What changes a nanobody's predicted affinity for a Shewanella DinB family protein

The target is a DinB family protein from an unclassified Shewanella: MLTHYISTIDQGVAFLARLKEHEYCQLADGIPSSIGSHTRHILDHFISLQTSLDTGVVDYEVRQRGALLETSLTEALSQFAEVRRWILGLNAMTITKIVRVNADIGIHESHIIQVDSTLSRELMFACSHAIHHYSTLKTIYQLMGGVTSAEFGLAPSTASFNRNQCAH
The starting nanobody, numbered sequentially from its first residue: QVQLVESGGGLVQAGGSLRLSCAASGSILSIIEMGWYRQAPGKQREVVATSYSETNLDYADSVKGRFTISRDNDKNTVDLQMNNLKPEDTADYYCRAVGYDRNDELKFYWGQGTQVTVSS

The predicted pose of the binder on its target:
């Protein structure tokens, strides 16, 4: 289980490791957000999980408004490595802990709810959320003339379907 | 303590082929990516091809259909088959690896480079 989450982290790291420094903050035509903005979003979710070990609360509405994660490729890679080490250190007792999740569900105005979950369930969600952002990173980078692997940003079930088609 | 050793460079006529090889040695515990970069005289270093796995491969547009990257995880090697070479492919070619050391710290490793010269 955790090995697959580590693979999700490593896909993001490998993508970021190929960027030139200026590409991290660069805006592609027609896309109002940078690779850095999406990367900070991914990391905020994982940092919320780390914080929940002390607080019992996963708060996806808490944002790091620090410019470093959005503007420093080096800082983003360092944070991914720290998240990776954290996941490697998790054990069965920790991942089954009950947590309370704060999330905004309002489309037209803010509406915060709290729901019960487990750290294991939220780790699965954070990885799925990261993969969704990887799809956007792929698009941004391709618009800038970059090249990515065909599997980067694909949901695991979609990637499995595509491999099955190629086997025929 | 990780070393990347390139081989296979040389002089070749346009339309010819070369195969570059890179072997990683030393205490590499977890390599997540290997690839090839090149630097022509007076230009910045650029990506040529990368391998995230034996099947997850990327290529620069300028080399698609001509170059093939292959990775052997058992030997920690990455090869670049370069076909239909053009004078524009003349450069120093560098192997790169991205991985984690025994402290789970992200590390970048570069080879010394191998010269490829494509004559008209």
């Amino acid at each position: 289980m955790l090995t697959h989450y580590i693979s999700t982290i490593d896909q993001g790291v490998a993508f970021l490791a190929r960027l030139k420094e200026h590409e991290y903050c660069q805006l592609a035509d027609g896309i109002p957000s940078s690779i850095g903005s999406h990367t900070r979003h991914i990391l905020d979710h994982f940092i919320s999980l780390q914080t929940s070990l002390d607080t019992g609360v996963v708060d996806y509405e808490v944002r790091q408004r620090g410019a470093l994660l959005e503007t420093s490729l080096t800082e983003a890679l360092s944070q991914f490595a720290e998240v990776r080490r954290w996941i490697l250190g998790l054990n069965a007792m920790t991942i089954t802990k009950i947590v309370r999740v704060n999330a905004d569900i309002g489309i037209h105005e803010s509406h915060i709810i709290q729901v019960d979950s487990t750290l294991s369930r939220e780790l699965m969600f954070a990885c799925s959320h990261a993969i969704h952002h990887y799809s956007t990173l792929k698009t941004i980078y391709q618009l800038m003339g970059g090249v990515t692997s065909a599997e980067f940003g694909l949901a695991p079930s979609t990637a499995s379907f595509n491999r099955n088609q190629c086997a025929h | 303590q990780v070393q990347l050793v390139e081989s296979g460079g040389g002089l070749v006529q346009a339309g010819g082929s070369l195969r570059l090889s890179c072997a990683a040695s030393g205490s590499i515990l977890s390599i997540i990516e290997m690839g090839w970069y090149r630097q022509a005289p007076g230009k910045q270093r650029e990506v040529v091809a990368t391998s995230y796995s034996e099947t997850n491969l990327d290529y620069a547009d300028s080399v698609k259909g001509r170059f093939t990257i292959s990775r052997d995880n058992d030997k920690n090697t990455v090869d670049l088959q370069m076909n239909n070479l053009k004078p524009e492919d003349t450069a120093d070619y560098y192997c790169r690896a991205v991985g984690y050391d025994r402290n789970d710290e992200l590390k970048f490793y570069w080879g010394q480079g191998t010269q490829v010269t494509v004559s008209s």
Every structure and outcome here was computed by a model, and none has been checked in the lab.

The first design carried Y100L. Predicted status of Y100L: affinity diminished versus the parent sequence, which therefore stayed in place. Y100 is in CDR3, where it hydrogen-bonded to the target's D10 and packed against the target's R84. No reliable placement came out for L100, so its contacts are unknown. Leucine has no polar group to offer D10, which may be part of the loss.

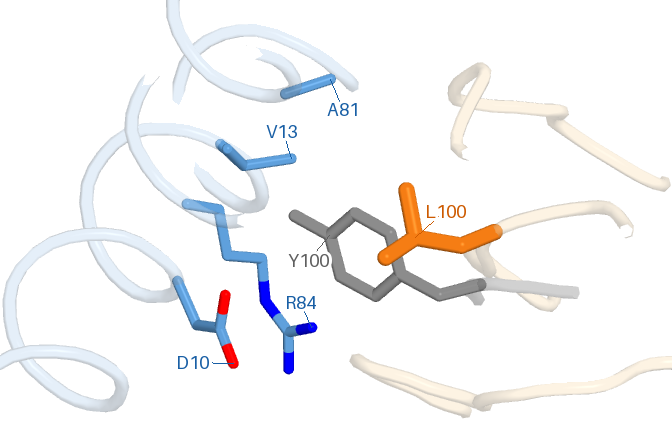
Close-up of Y100L with target residues D10, V13, A81 and R84; the old side chain is gray, the new one orange and the target blue. The close-ups each come from a single predicted structure, whose polar contacts are dashed; the text counts only contacts that most of the models share.

Next came N56D, in CDR2. Against the target, N56D was predicted to make for a far better binder, and it became the new parent sequence. N56 had hydrogen-bonded to the target's S149. D56 kept that bond, packed on S149 and added a hydrogen bond to the backbone of A150. The extra contacts probably helped, but D56 also sat near the like-charged E151 of the target, and the binder's E33 lost its salt bridge with the target's R18. The contacts don't fully explain so large a gain.

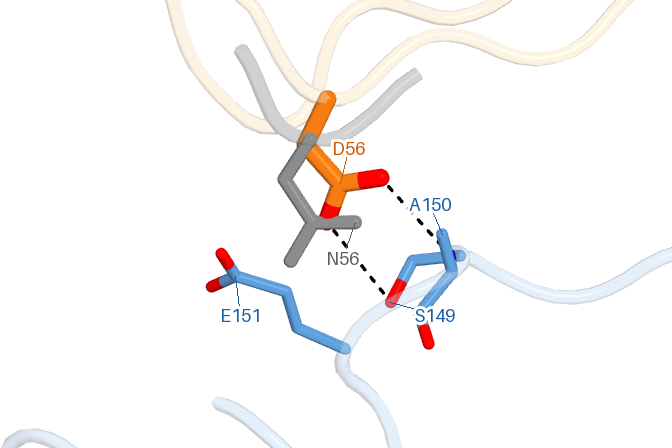
Close-up of N56D with target residues S149, A150 and E151.

The following design combined I32L + D58T + Y100N. Judged against the parent sequence, the trio was predicted to confer far weaker binding, so it was dropped. In the parent, I32 (CDR1) packed on the target's D10, V13 and A14. D58 (CDR2) formed a salt bridge with R18 and packed on V147, while Y100 held D10 and R84. None of the three replacements could be placed with confidence, and the result can't be pinned on any one of them.

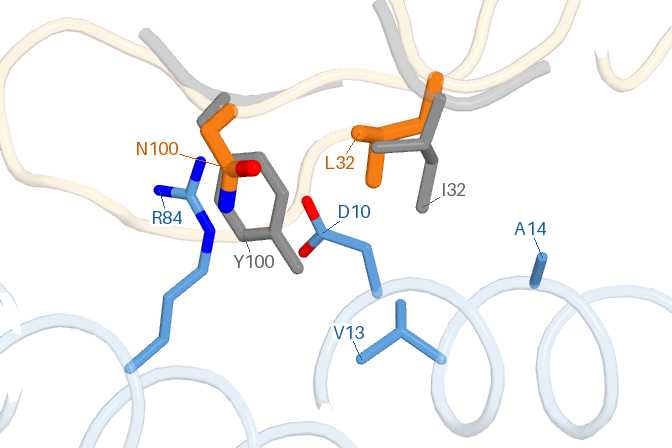
Close-up of I32L and Y100N, laid onto the earlier design's pose, with target residues D10, V13, A14 and R84.

T50Y, in CDR2, was tried alone. Variant T50Y on the binder: predicted affinity decreased greatly relative to the parent sequence, which was kept. T50 had only grazed the target's R18. Y50 packed on R18, hydrogen-bonded to it, and reached the backbone of V147. The binder's E33 regained its salt bridge with R18, while D58 lost its own. On paper that is more contact, not less, so the contacts don't explain the drop. The much larger side chain may simply be a poor fit here.

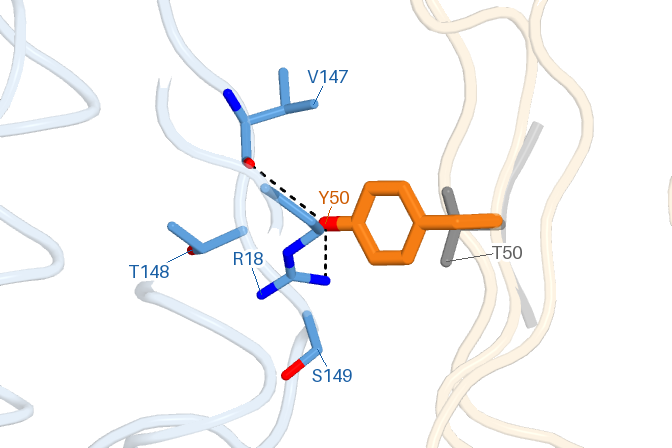
Close-up of T50Y with target residues R18, V147, T148 and S149.

E33V changed CDR1. The E33V substitution was predicted to reduce affinity for the target, so the parent sequence still stood. E33 had been only loosely in touch with the target's A14, A17 and R18. V33 packed on A14, but the binder's I32 lost its contact with A14, and D56 lost its hydrogen bond to the backbone of A150. Valine also has no charge to set against the positive R18, which probably counted against it.

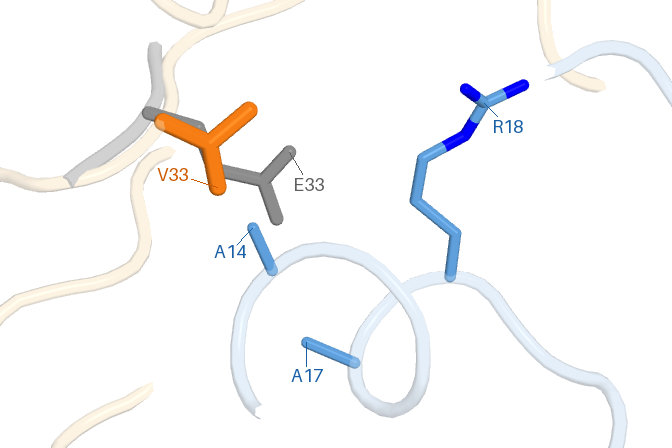
Close-up of E33V with target residues A14, A17 and R18.

D58A removed an acid from CDR2. Predicted status of D58A: affinity improved over the parent sequence, so this mutation was carried forward alongside N56D. D58 had paired with the target's R18 and packed on V147. A58 packed on T148 and S149 instead, the binder's E33 took up the salt bridge with R18, and V47 in the framework packed on V147. D56 lost its bond to the backbone of A150. A likely reading is that E33 made up for the charge lost at 58.

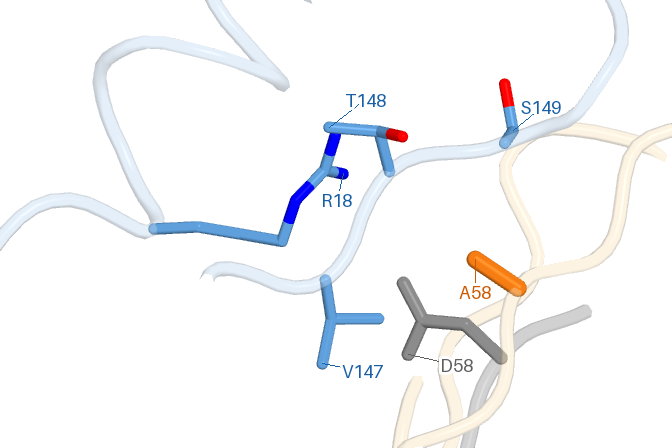
Close-up of D58A with target residues R18, V147, T148 and S149.

Another trio followed: I32K + L57F + L106W. Against the target, it was predicted to make for a far worse binder, and the parent sequence was retained. I32 had packed on the target's D10 and V13, and L106 (CDR3) on V13 and L77, while L57 (CDR2) was only marginally close to S149 and A150. None of the new side chains had a trustworthy placement. Putting a charged lysine near V13 may have hurt, but the three mutations can't be separated.

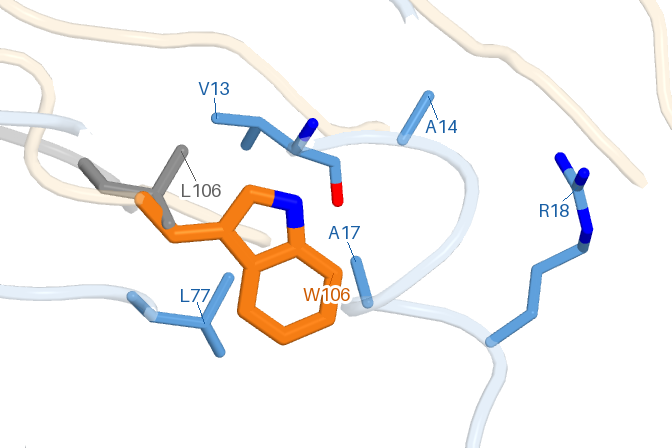
Close-up of L106W, laid onto the earlier design's pose, with target residues V13, A14, A17, R18 and L77.

I32V + L57I + Y59E was a gentler set at 32 and 57, with a new acid at 59 in CDR2. Judged against the parent sequence, it was predicted to confer no real change in binding, and it was not adopted. V32 still packed on the target's D10 but no longer on V13, as might be expected of a slightly smaller side chain. Positions 57 and 59 stayed at the edge of the interface, near S149 and A150 and near V147 respectively. D56 gained a hydrogen bond to the backbone of E151.

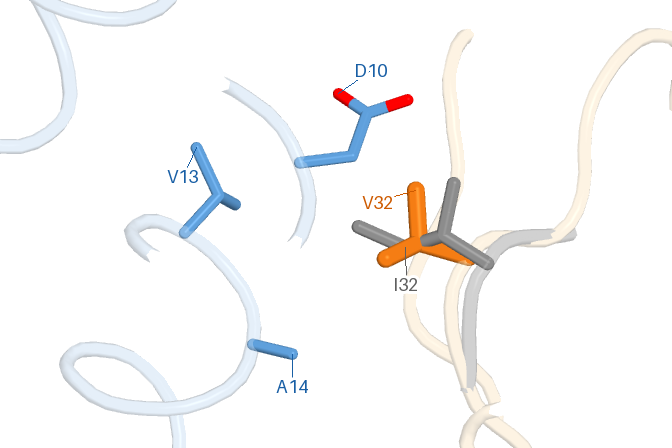
Close-up of I32V with target residues D10, V13 and A14.

Y100D went back to the CDR3 tyrosine. Variant Y100D on the binder: predicted affinity decreased greatly relative to the parent sequence, which stayed. Y100 had hydrogen-bonded to the target's D10 and packed on D10 and R84. D100 had no dependable placement. An acid facing D10 would be expected to meet like charge, a plausible reason for the loss.

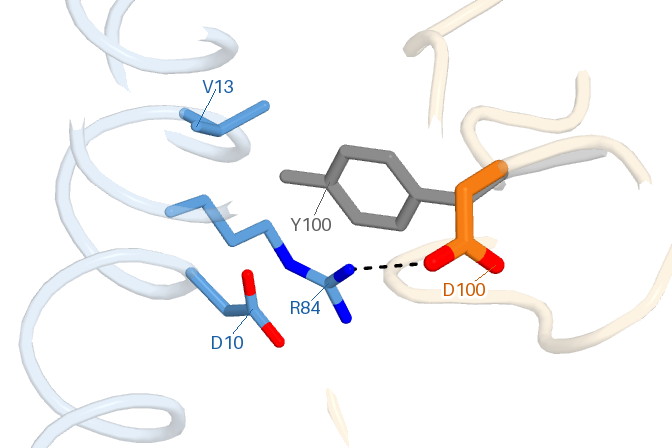
Close-up of Y100D with target residues D10, V13 and R84.

D56Q tested the earlier N56D position again. The D56Q substitution was predicted to be roughly neutral with respect to affinity, so D56 remained. Q56 gave up the hydrogen bond to the target's S149 but still packed on E151, and the binder's T50 now packed on R18. Being uncharged, glutamine also removed the like-charge clash with E151, which may have offset the lost bond.

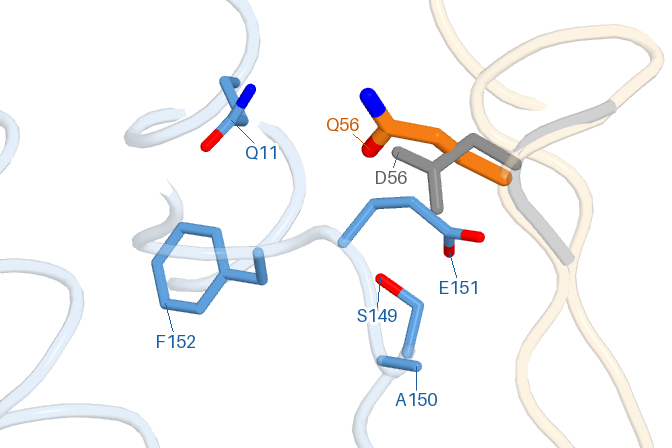
Close-up of D56Q with target residues Q11, S149, A150, E151 and F152.

D56L put a greasy side chain in the same place. Predicted status of D56L: affinity diminished versus the parent sequence, so D56 stayed again. L56 packed on the target's E151 and lost the hydrogen bond to S149. Q56 had lost that bond too without a penalty, so the bond alone can't be the reason. More likely, a nonpolar side chain suits this polar spot poorly.

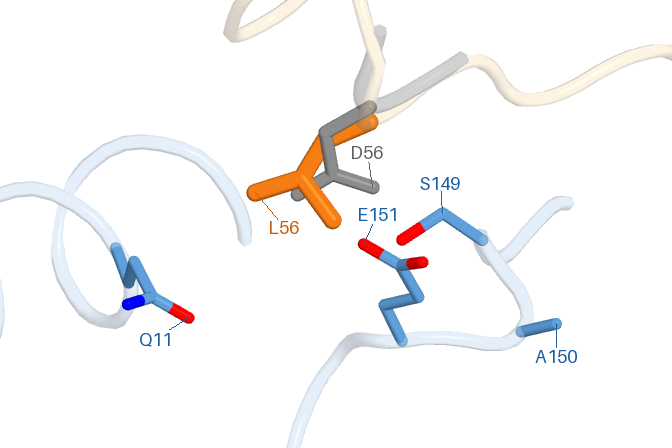
Close-up of D56L with target residues Q11, S149, A150 and E151.

R96I altered the start of CDR3. Against the target, R96I was predicted to make for a far worse binder, and the parent sequence was kept. R96 had hydrogen-bonded to the backbone of the target's A17, which isoleucine's side chain cannot do. I96 found no stable contact and the whole binder shifted: I32 left D10 and V13, and E33 left A14. New contacts, including Y52 on T148, evidently did not compensate.

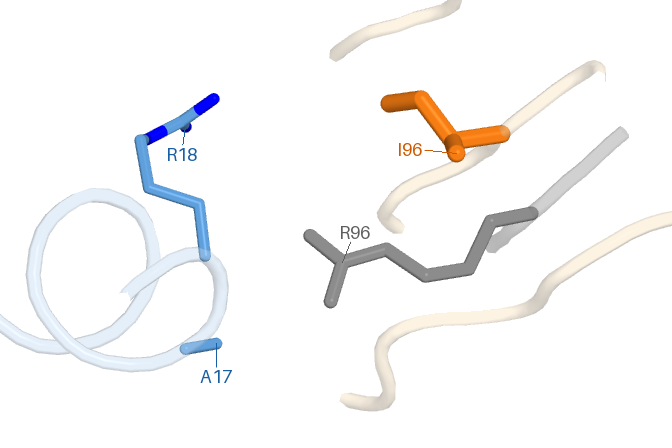
Close-up of R96I with target residues A17 and R18.

D104L was also in CDR3. Judged against the parent sequence, D104L was predicted to confer essentially no change in binding, and it was not carried forward. D104 had a salt bridge with the target's R84, packed on R85, and hydrogen-bonded to R85 through its own backbone. L104 kept both contacts with R85 and lost the salt bridge, but added packing on L88. That nonpolar contact may have paid for the lost charge pair.

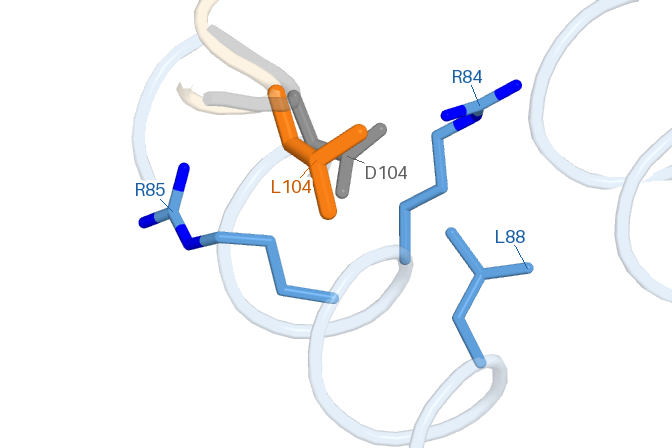
Close-up of D104L with target residues R84, R85 and L88.

Y52V trimmed a CDR2 tyrosine. Variant Y52V on the binder: predicted affinity about matched to the parent sequence, which stayed. Y52 had hydrogen-bonded to the backbone of the target's S7 and Q11 and packed on D10, Q11 and A14. The smaller V52 only skimmed A14 and R18. Elsewhere, D56 gained a bond to the backbone of E151 and L57 a backbone-to-backbone bond with A150, which may have balanced the loss.

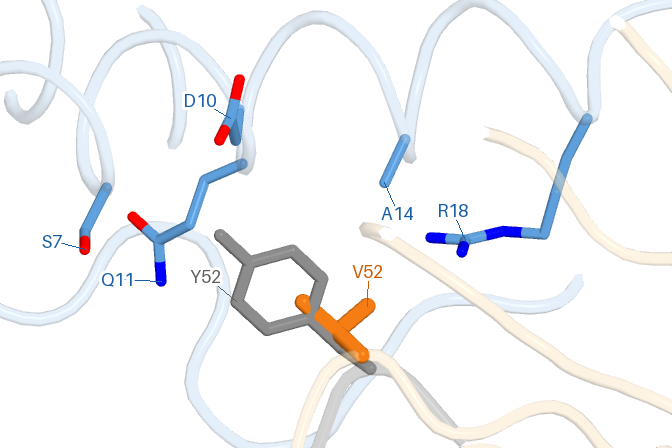
Close-up of Y52V with target residues S7, D10, Q11, A14 and R18.

Y52K + D56E + R96Q changed three contact positions at once. The combined substitution was predicted to reduce affinity for the target greatly, so the parent sequence was unchanged. Y52 had its contacts with S7, D10, Q11 and A14, D56 its bond to S149, and R96 its bond to the backbone of A17. No replacement could be placed reliably. R96 had already proved sensitive on its own, so R96Q is a suspect, but this design can't settle it.

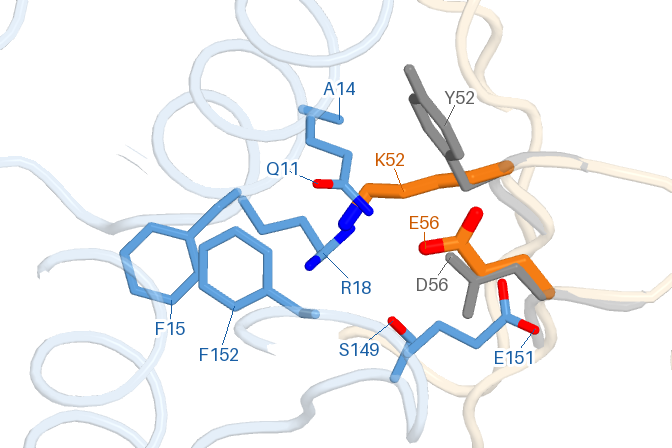
Close-up of Y52K and D56E, laid onto the earlier design's pose, with target residues Q11, A14, F15, R18, S149, E151 and F152.

I32V + E33D + Y52F made three conservative changes. Predicted status of the trio: affinity improved over the parent sequence, so all three were carried forward. V32 kept its packing on the target's D10 and lost V13. D33 kept both the salt bridge with R18 and the contact with A14. F52 lost the hydrogen bonds to the S7 and Q11 backbones but still packed on D10, Q11 and A14. R96 now also packed on A17 and F108 on L77, while Y100 lost its packing on D10. Keeping the charge at 33 and the aromatic ring at 52 fits the result, but no single mutation can be credited.

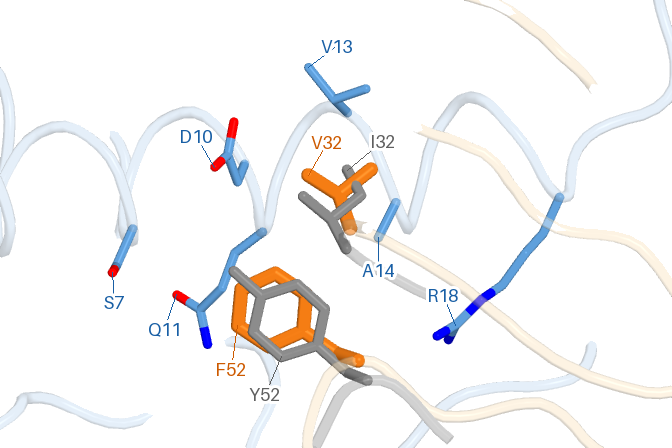
Close-up of Y52F and I32V with target residues S7, D10, Q11, V13, A14 and R18.

That left the best design overall with I32V, E33D, Y52F, N56D and D58A, and it was predicted to bind far better than the start: QVQLVESGGGLVQAGGSLRLSCAASGSILSIVDMGWYRQAPGKQREVVATSFSETDLAYADSVKGRFTISRDNDKNTVDLQMNNLKPEDTADYYCRAVGYDRNDELKFYWGQGTQVTVSS

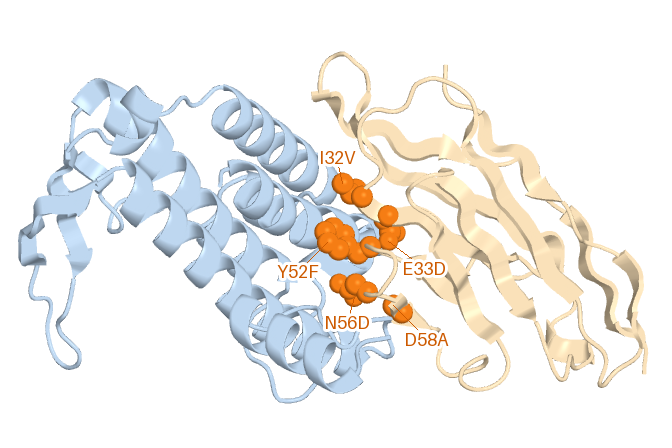
The whole final complex, with the target pale blue, the binder pale orange and the side chains that differ from the start as orange spheres.

As for what this target wants, the predictions favor keeping Y100 and R96 above all. Y100 serves D10 and R84, and leucine and especially aspartate there were predicted to cost affinity. R96 reaches the A17 backbone, and isoleucine lost that. Position 33 wants an acid for R18, with aspartate tested only in company. Position 56 wants a polar side chain near S149 and E151: aspartate far outdid asparagine, glutamine matched it, and leucine fell short. Position 58 favored small alanine over aspartate, and position 50 is best left as threonine rather than tyrosine.

Some positions are more forgiving. Position 52 accepted valine, and phenylalanine was part of the best design. Position 104 took aspartate or leucine. Valine at 32 appeared in one neutral and one improved trio. L106, V98 and F108 supply nonpolar packing on V13, A17 and L77; the last two were never varied, and tryptophan at 106 was seen only in a trio that failed. The things to avoid are an acid facing D10, a bulky side chain at 50, and the loss of the arginine at 96. Lysine at 32 or 52 also looks risky, though each was tried only alongside other mutations.